Researcher: An aspartate sits in a target loop just after two glutamates, forming an acidic patch in the binding site. The target is UPF0122 protein HMPREF9630_02027 from Peptostreptococcaceae, possibly one domain of it.

Target sequence: MEIKKILEINELLDIYGDLLTVKQRQVMNLYYEEDLSLGEISEELNVSRQAVYDTAKKSEQLLYSYEKSLGVRNTGLKNKNFKEKLIAYLISFEDKYSNSLTQDELIDIKKITEFCKESLI

Starting minibinder, 91 residues: SLIGKALGKQHKAALEVLRLAKENNMTEDEALAEAAKRFAAVEKEFDKENAPLPPEEQKKNLYAFKKAKIQNYKKISDYAQKLEAQLEVLQ

Computed backbone of the complex, before any changes:
């Protein structure tokens, strides 16, 4: 797994966790955020290890199903990449052409760059 | 405190991974692997120091330590993805 899957599931929980039942969210938080074993979760919640496993497996399937249907995580990743590339292009443009730009043009490019850095994308 | 010191060492390890990732143009997989090695060393020391404490305090410290570790991995993953995007523009 390992860490990339853990990070992926935690992101899906941030996006879709409210669509899970309270029990499902509890199990997933204990397993993926707090790194408890199935046995430790079983003791904490006073349910069988099989019930914990089944709940976790079902919850993962639901999260991936939500992402397959809605694509919120994938869209967010694409937007973040676009934002970082746009910022890099603006900085590169400023570096290449700063001697050719008027003071007002340079100010405008810096304003656009800062606007992109502050965006919620 | 024990947990405060352990969290500080973990964060310092994460910052070193970020520095190495930039310096060596690490991929996300490379950065996460380096982080795993460094966090394991910090965790070994933390486990030794946490072991003699009362059970309730041990659990509280362990929860905080593991939660912060996931947050540090996320920061490293995000930074590596940012570096990859920047390199694509500059190439």
């Amino acid at each position: 797994m390992e860490i990339k899957k853990i990070l992926e599931i935690n992101e899906l929980l941030d996006i879709y966790g409210d669509l899970l039942t309270v029990k499902q969210r509890q199990v997933m938080n204990l397993y993926y955020e707090e790194d408890l074993s199935l046995g430790e979760i079983s003791e904490e919640l006073n349910v069988s290890r099989q019930a914990v496993y089944d709940t976790a497996k079902k919850s993962e399937q639901l999260l991936y199903s939500y992402e397959k249907s809605l694509g919120v995580r994938n869209t967010g990743l694409k937007n973040k990449n676009f934002k970082e590339k746009l910022i890099a292009y603006l900085i590169s443009f400023e570096d290449k052409y700063s001697n050719s730009l008027t003071q007002d043009e340079l100010i405008d490019i810096k304003k656009i760059t800062e606007f992109c850095k502050e965006s919620l994308i | 405190s024990l947990i405060g010191k352990a969290l500080g060492k973990q964060h310092k390890a994460a910052l070193e991974v970020l520095r190495l990732a930039k310096e060596n143009n690490m991929t996300e997989d490379e950065a996460l692997a380096e982080a795993a090695k460094r966090f394991a060393a910090v965790e070994k020391e933390f486990d030794k120091e946490n072991a003699p404490l009362p059970p309730e305090e041990q659990k509280k410290n362990l929860y905080a330590f593991k939660k912060a570790k996931i947050q540090n991995y996320k920061k490293i993953s995000d930074y590596a993805q940012k570096l990859e995007a920047q390199l694509e523009v500059l190439q």

How are its variants judged?

Modeller: Every structure and every effect on binding here is computed rather than measured. Each variant is compared with the baseline, the best design so far.

Researcher: What does K67→R + D78→E + E88→D do in the binder's third helix?

Modeller: K67 grazes target E33, D78 pairs with target K80 near the like-charged E11, and E88 forms a salt bridge with target K85. The variant scores about level with the baseline and is not kept. R67 and D88 preserve the old contacts, while E78 has no lasting partner. Losing an attraction and a repulsion together may even out.

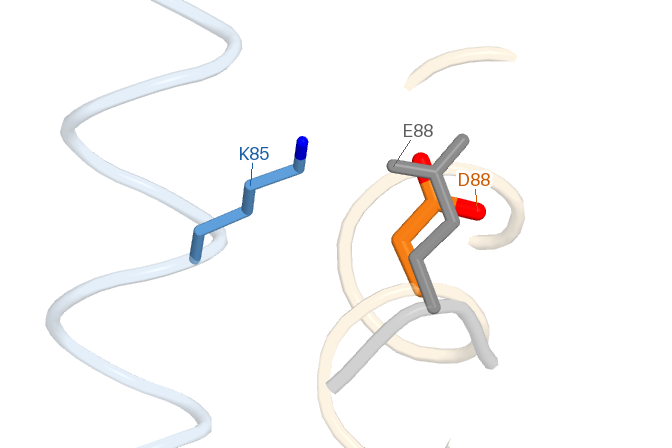
E88→D beside target K85, with the old side chain gray, the new one orange and target residues blue. In every panel, a dashed line is a polar contact in that particular model; only those that persist from model to model count as bonds in the text.

Researcher: And V89→L, near the binder's end?

Modeller: V89 rests against target K85, A88 and Y89. Leucine scores below the baseline. It holds A88 and Y89 but loses K85, suggesting that compact valine fits this helical surface better.

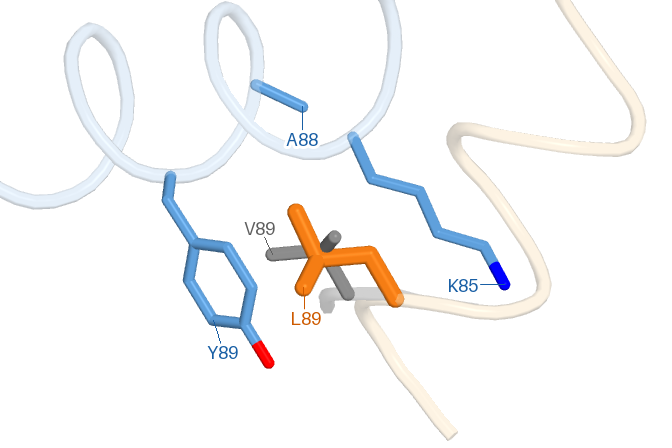
V89→L with target K85, A88 and Y89.

Researcher: What about E28→D + Y73→W + V89→I?

Modeller: E28, in the second helix, brushes target K4, Y73 lies against target I3, and V89 meets target K85, A88 and Y89. This variant scores far below the baseline, and its placement on the target is uncertain. Larger side chains at 73 and 89 might crowd the interface, but no substitution can be singled out.

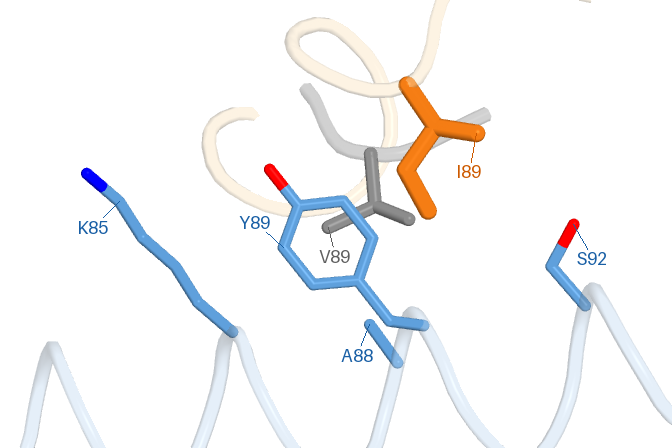
V89→I with target K85, A88, Y89 and S92.

Researcher: How does L32→K + K66→T + K74→L fare?

Modeller: L32 covers target I3 and K4. K66 lies along the loop aspartate, target D35, and hydrogen-bonds to its backbone, while K74 pairs with target E11. The combination scores far below the baseline, with no reliable bound arrangement. It puts charge into a hydrophobic contact and removes two lysines facing acids, any of which could hurt.

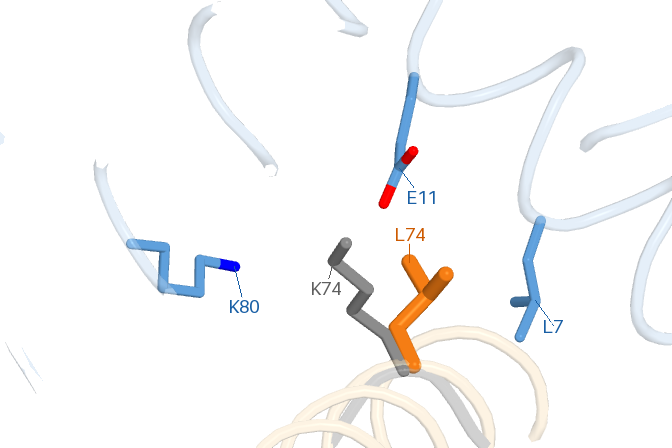
K74→L laid onto the earlier design's pose, with target L7, E11 and K80.

Researcher: What happens with L32→F alone?

Modeller: L32 reaches from the second helix to target I3 and K4. Phenylalanine scores above the baseline and is carried forward. The ring keeps both contacts and adds target L7, so it probably covers this hydrophobic surface more fully. Elsewhere, binder A85 settles against target E84.

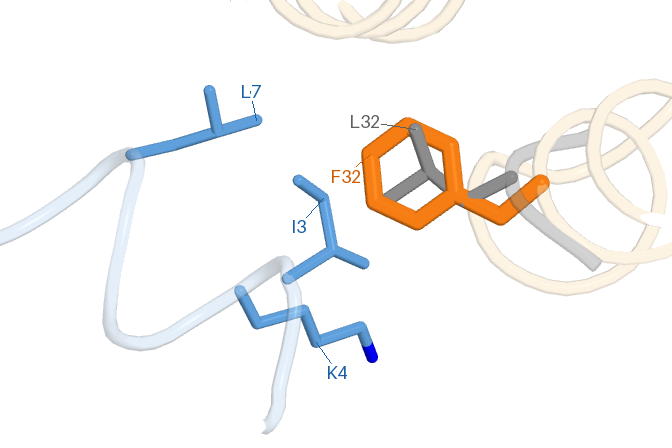
L32→F with target I3, K4 and L7.

Researcher: And Y63→R, in the third helix?

Modeller: Y63 leans on target L36. Scoring above the baseline, this variant replaces it. Arginine still meets L36 and adds salt bridges to target E34 and E44. Its aliphatic stem seems to take over the ring's packing while its charged tip suits the surrounding acids. Binder F32 loses target L7, so that contact does not appear essential.

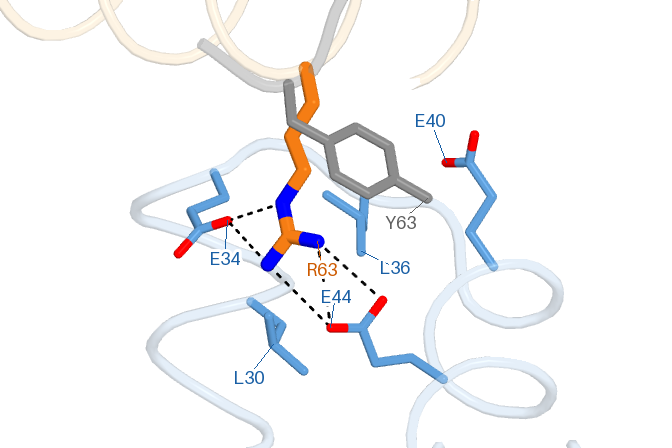
Y63→R with target L30, E34, L36, E40 and E44.

Researcher: What comes of D29→E + Y73→M + V89→L?

Modeller: D29 forms a salt bridge with target K4, Y73 now touches target I3 and L7, and V89 sits on target K85, A88 and Y89. The result scores far below the baseline. E29 loses K4, M73 loses L7 and L89 loses K85, although binder F32 regains L7 and binder K67 meets target E33. V89→L is unfavorable alone, and the other losses plausibly add to its cost.

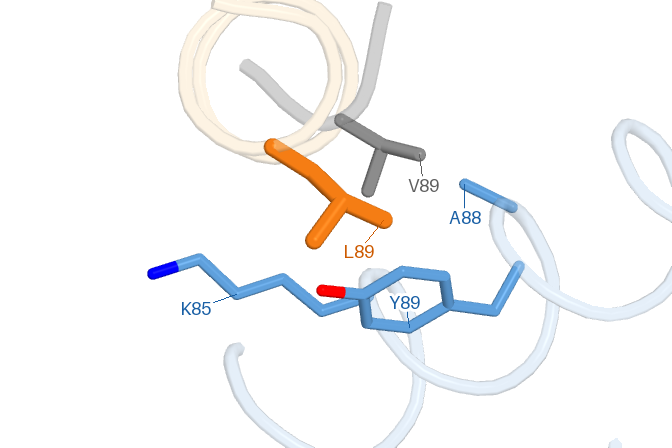
V89→L beside target K85, A88 and Y89.

Researcher: What about K69→R?

Modeller: K69, in the third helix, has no consistent target partner. Arginine scores roughly the same as the baseline, so lysine stays. R69 does form a salt bridge with target D35, and the contacts do not explain why that brings no gain.

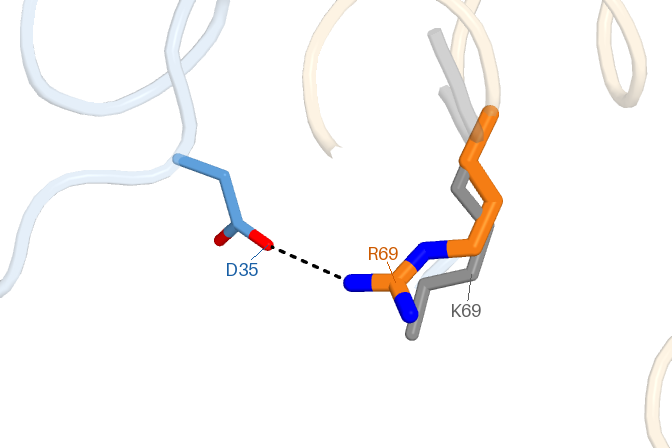
K69→R with target D35.

Researcher: And K59→M + D78→P + Q86→R?

Modeller: K59 makes no stable target contact, D78 pairs with target K80, and Q86 skims target E84 and A88. Together the substitutions score far below the baseline, and no dependable complex is predicted. Proline is a natural suspect because it breaks backbone hydrogen bonding within a helix, but its effect is not isolated.

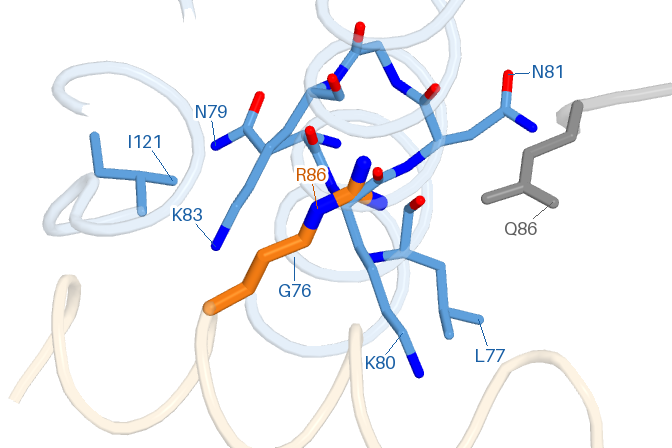
Q86→R laid onto the earlier design's pose, with target residues including L77, K80 and N81.

Researcher: What does K66→L do by itself?

Modeller: K66 rests on target D35 and bonds to its backbone. Leucine scores far below the baseline, leaving the binder without a convincing position. It offers neither a positive charge nor a side-chain hydrogen bond donor, which this acidic loop probably favors.

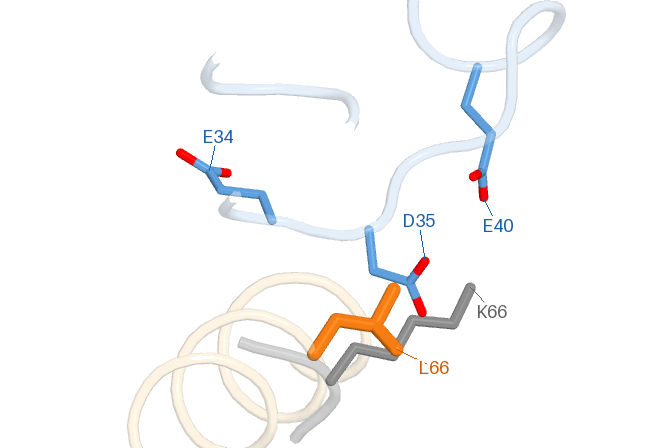
K66→L laid onto the earlier design's pose, with target E34, D35 and E40.

Researcher: How about I70→V + K74→H + A85→Y, all in the third helix?

Modeller: I70 contacts target I6 and D35, K74 pairs with target E11, and A85 lightly touches target N81, E84 and K85. This set scores far below the baseline. V70 makes only glancing contacts, and H74 trades the salt bridge for target L7. Y85 spreads over target K80, N81 and E84, binder Q81 hydrogen-bonds to K80, and binder F32 regains L7. Those additions may fail to offset the losses at 70 and 74, or tyrosine may itself fit poorly.

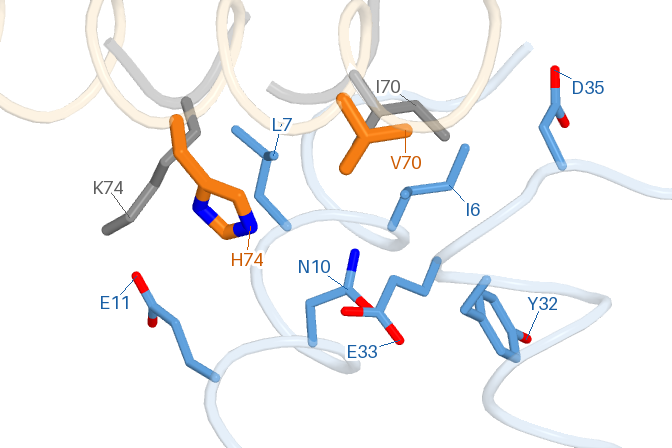
I70→V + K74→H with target residues including I6, L7, E11 and D35.

Researcher: And K66→M?

Modeller: This replaces the lysine that bonds to the backbone of target D35. Methionine scores far below the baseline, with no trustworthy placement. Since it is long and flexible like lysine, shape alone seems insufficient without the charged tip.

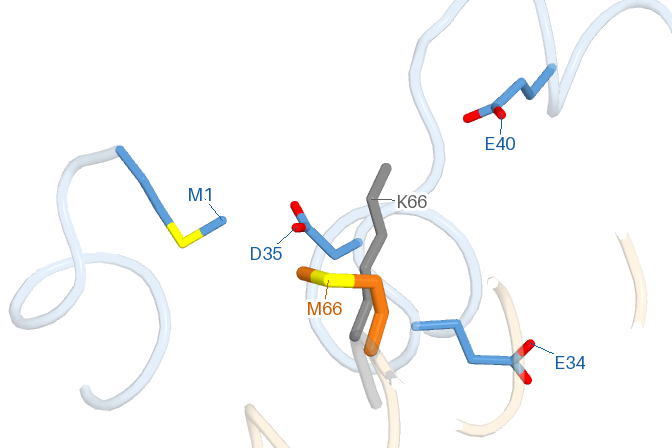
K66→M laid onto the earlier design's pose, with target M1, E34, D35 and E40.

Researcher: What happens with K66→R + K69→R + D78→K?

Modeller: K66 holds target D35, K69 has no regular partner, and D78 pairs with target K80. The variant scores above the baseline, and all three substitutions are carried forward. R66 gives up the backbone bond but stays against D35 and forms a salt bridge with target E40. R69 pairs with D35, while K78 has no persistent contact.

Nearby, binder K74 leaves target E11 to hydrogen-bond with target N10, binder F32 regains target L7, and binder I70 loosens from target I6. Arginines spanning the acidic patch may explain the gain. However, K69→R alone makes little difference, and the other two substitutions are not separated.

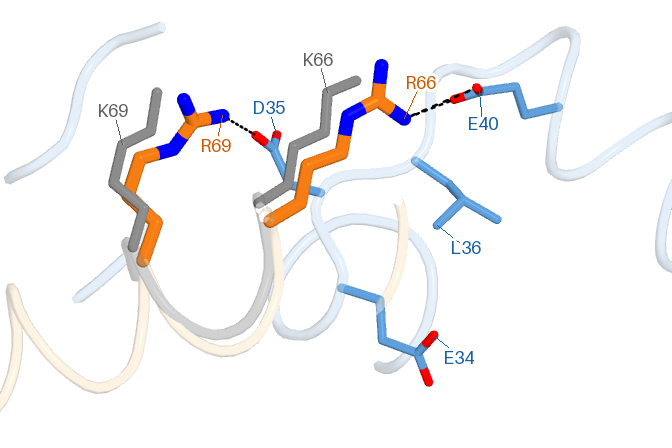
K66→R + K69→R with target E34, D35, L36 and E40.

Researcher: What about I70→L?

Modeller: I70 now only brushes target I6, L7, N10, Y32, E33 and D35. With leucine, the design scores below the baseline. L70 presses against E33, but binder K74 loses its hydrogen bond to N10 and binder A85 leaves target E84. The different branching may shift how the helix sits.

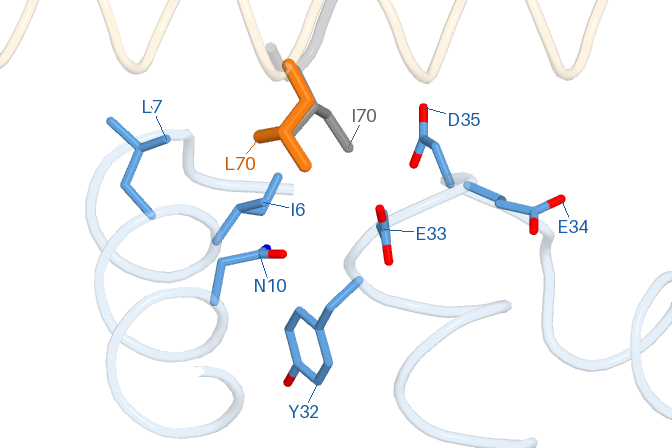
I70→L with target residues including I6, N10, E33 and D35.

Researcher: And R66→H + K67→R + I70→L?

Modeller: R66 engages target D35 and E40, K67 grazes target E33 and E34, and I70 makes those same light contacts. This combination scores below the baseline. H66 touches E34 and D35 and bonds to the E34 backbone, but lacks the E40 bridge. R67 meets E33 and pairs with E34, which binder R63 now also lies against. L70 contacts target N10 and E33, while binder K74 moves from N10 to target D14. Since I70→L is unfavorable alone, the drop cannot be pinned on histidine.

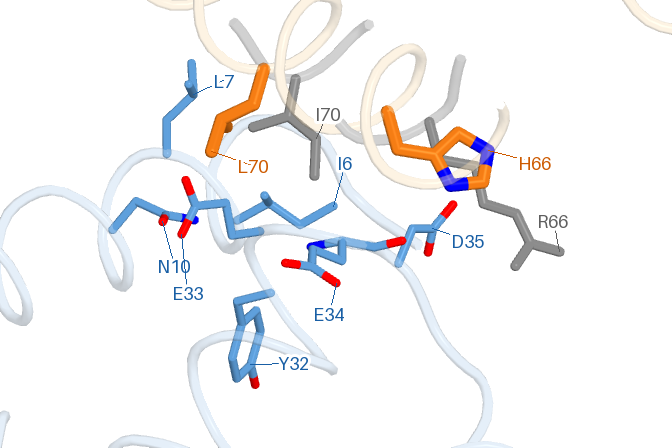
R66→H + I70→L with target residues including N10, E33, E34 and D35.

Researcher: How does F32→W fare?

Modeller: F32 covers target I3, K4 and L7. Tryptophan scores far below the baseline. It retains I3 and L7 but loses K4. Taken with the leucine result, this suggests a surface that accommodates a phenyl ring but fits the bulkier indole poorly.

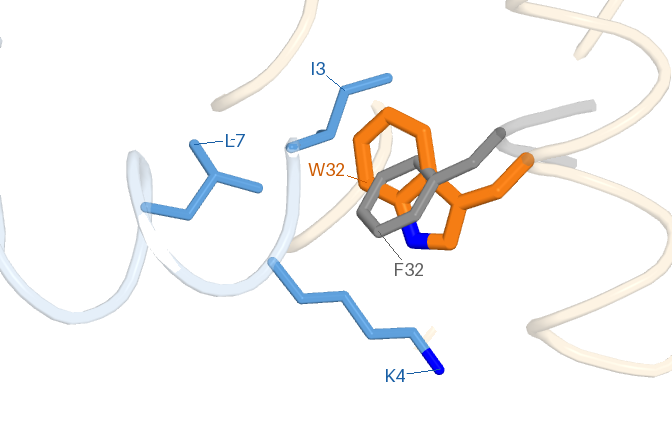
F32→W with target I3, K4 and L7.

Researcher: What does R66→Y do?

Modeller: R66 lies on target D35 and pairs with target E40. The tyrosine variant scores far below the baseline, and its bound position is unresolved. A neutral, rigid ring seems a poor substitute for a flexible cation, even though its hydroxyl can donate a hydrogen bond.

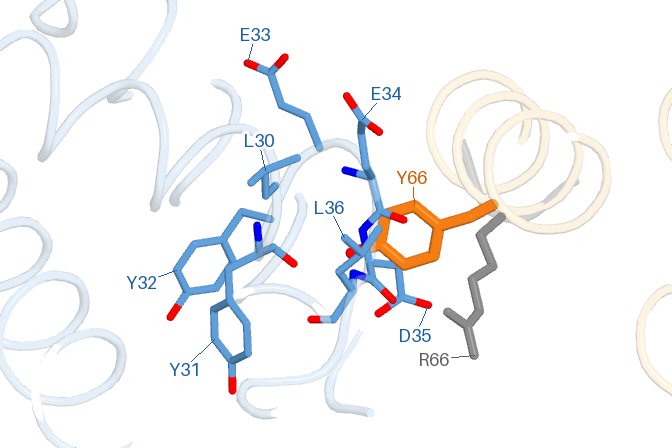
R66→Y laid onto the earlier design's pose, with target L30 through L36.

Researcher: And I70→K?

Modeller: I70 sits loosely between target I6, L7 and N10 and target Y32, E33 and D35. Lysine scores far below the baseline. It contacts I6, forms a salt bridge with E33, and bonds to the backbones of Y32 and E33. Meanwhile, binder R66 swaps target E40 for the D35 backbone, and binder K74 loses N10. The new bonds may not repay disturbing those neighbors and partly burying a charge.

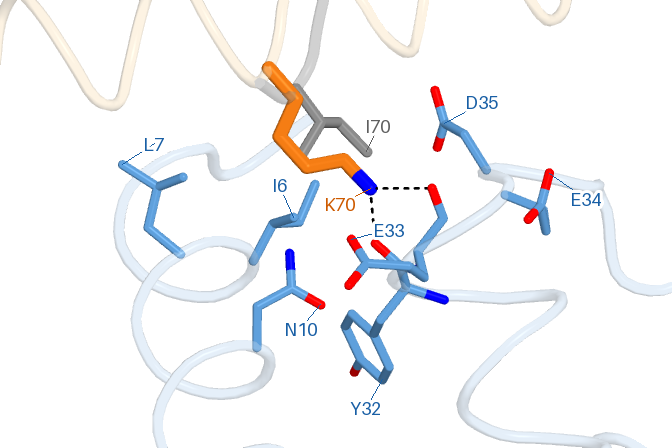
I70→K with target residues including I6, N10, Y32 and E33.

Researcher: Which design is best overall?

Modeller: The one carrying L32→F + Y63→R + K66→R + K69→R + D78→K. It scores far above the start, and its interface is predicted with confidence.

Final sequence: SLIGKALGKQHKAALEVLRLAKENNMTEDEAFAEAAKRFAAVEKEFDKENAPLPPEEQKKNLRAFRKARIQNYKKISKYAQKLEAQLEVLQ

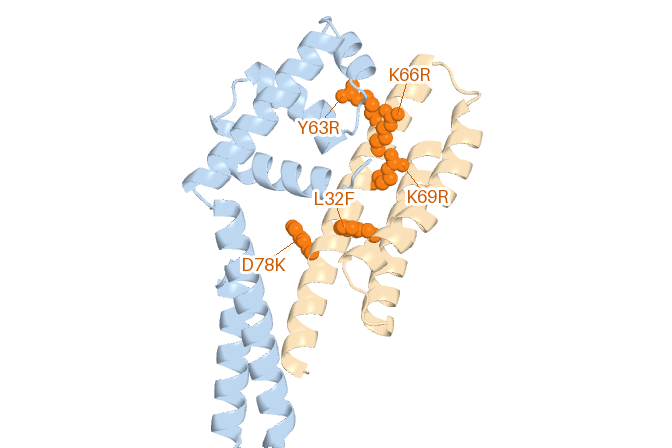
The final complex, with the target pale blue, the binder pale orange and side chains that differ from the start as orange spheres.

Researcher: What does this target want from a binder?

Modeller: The predictions favor long, positive side chains facing the acidic patch. Binder R63 reaches target E34 and E44 while resting on L36, and binder R66 spans target D35 and E40. Binder R69 also pairs with D35, though without a clear benefit alone. Position 66 is especially sensitive: lysine or arginine suits it, whereas leucine, methionine and tyrosine each cost a great deal.

At target I3, K4 and L7, the predictions favor phenylalanine at binder 32 over leucine or tryptophan. The best design surrounds it with D29 pairing with target K4, Y73 against target I3 and L7, and K74 bonding to target N10. At the far end, binder K82 and A85 meet target E84, binder E88 pairs with target K85, and a compact valine at 89 fits target K85, A88 and Y89.

The predictions also favor keeping isoleucine at binder 70, light as its contacts are. They argue against leucine or lysine there, extra bulk at 89, and probably proline within the third helix. An added contact is best judged alongside whatever its neighbors lose.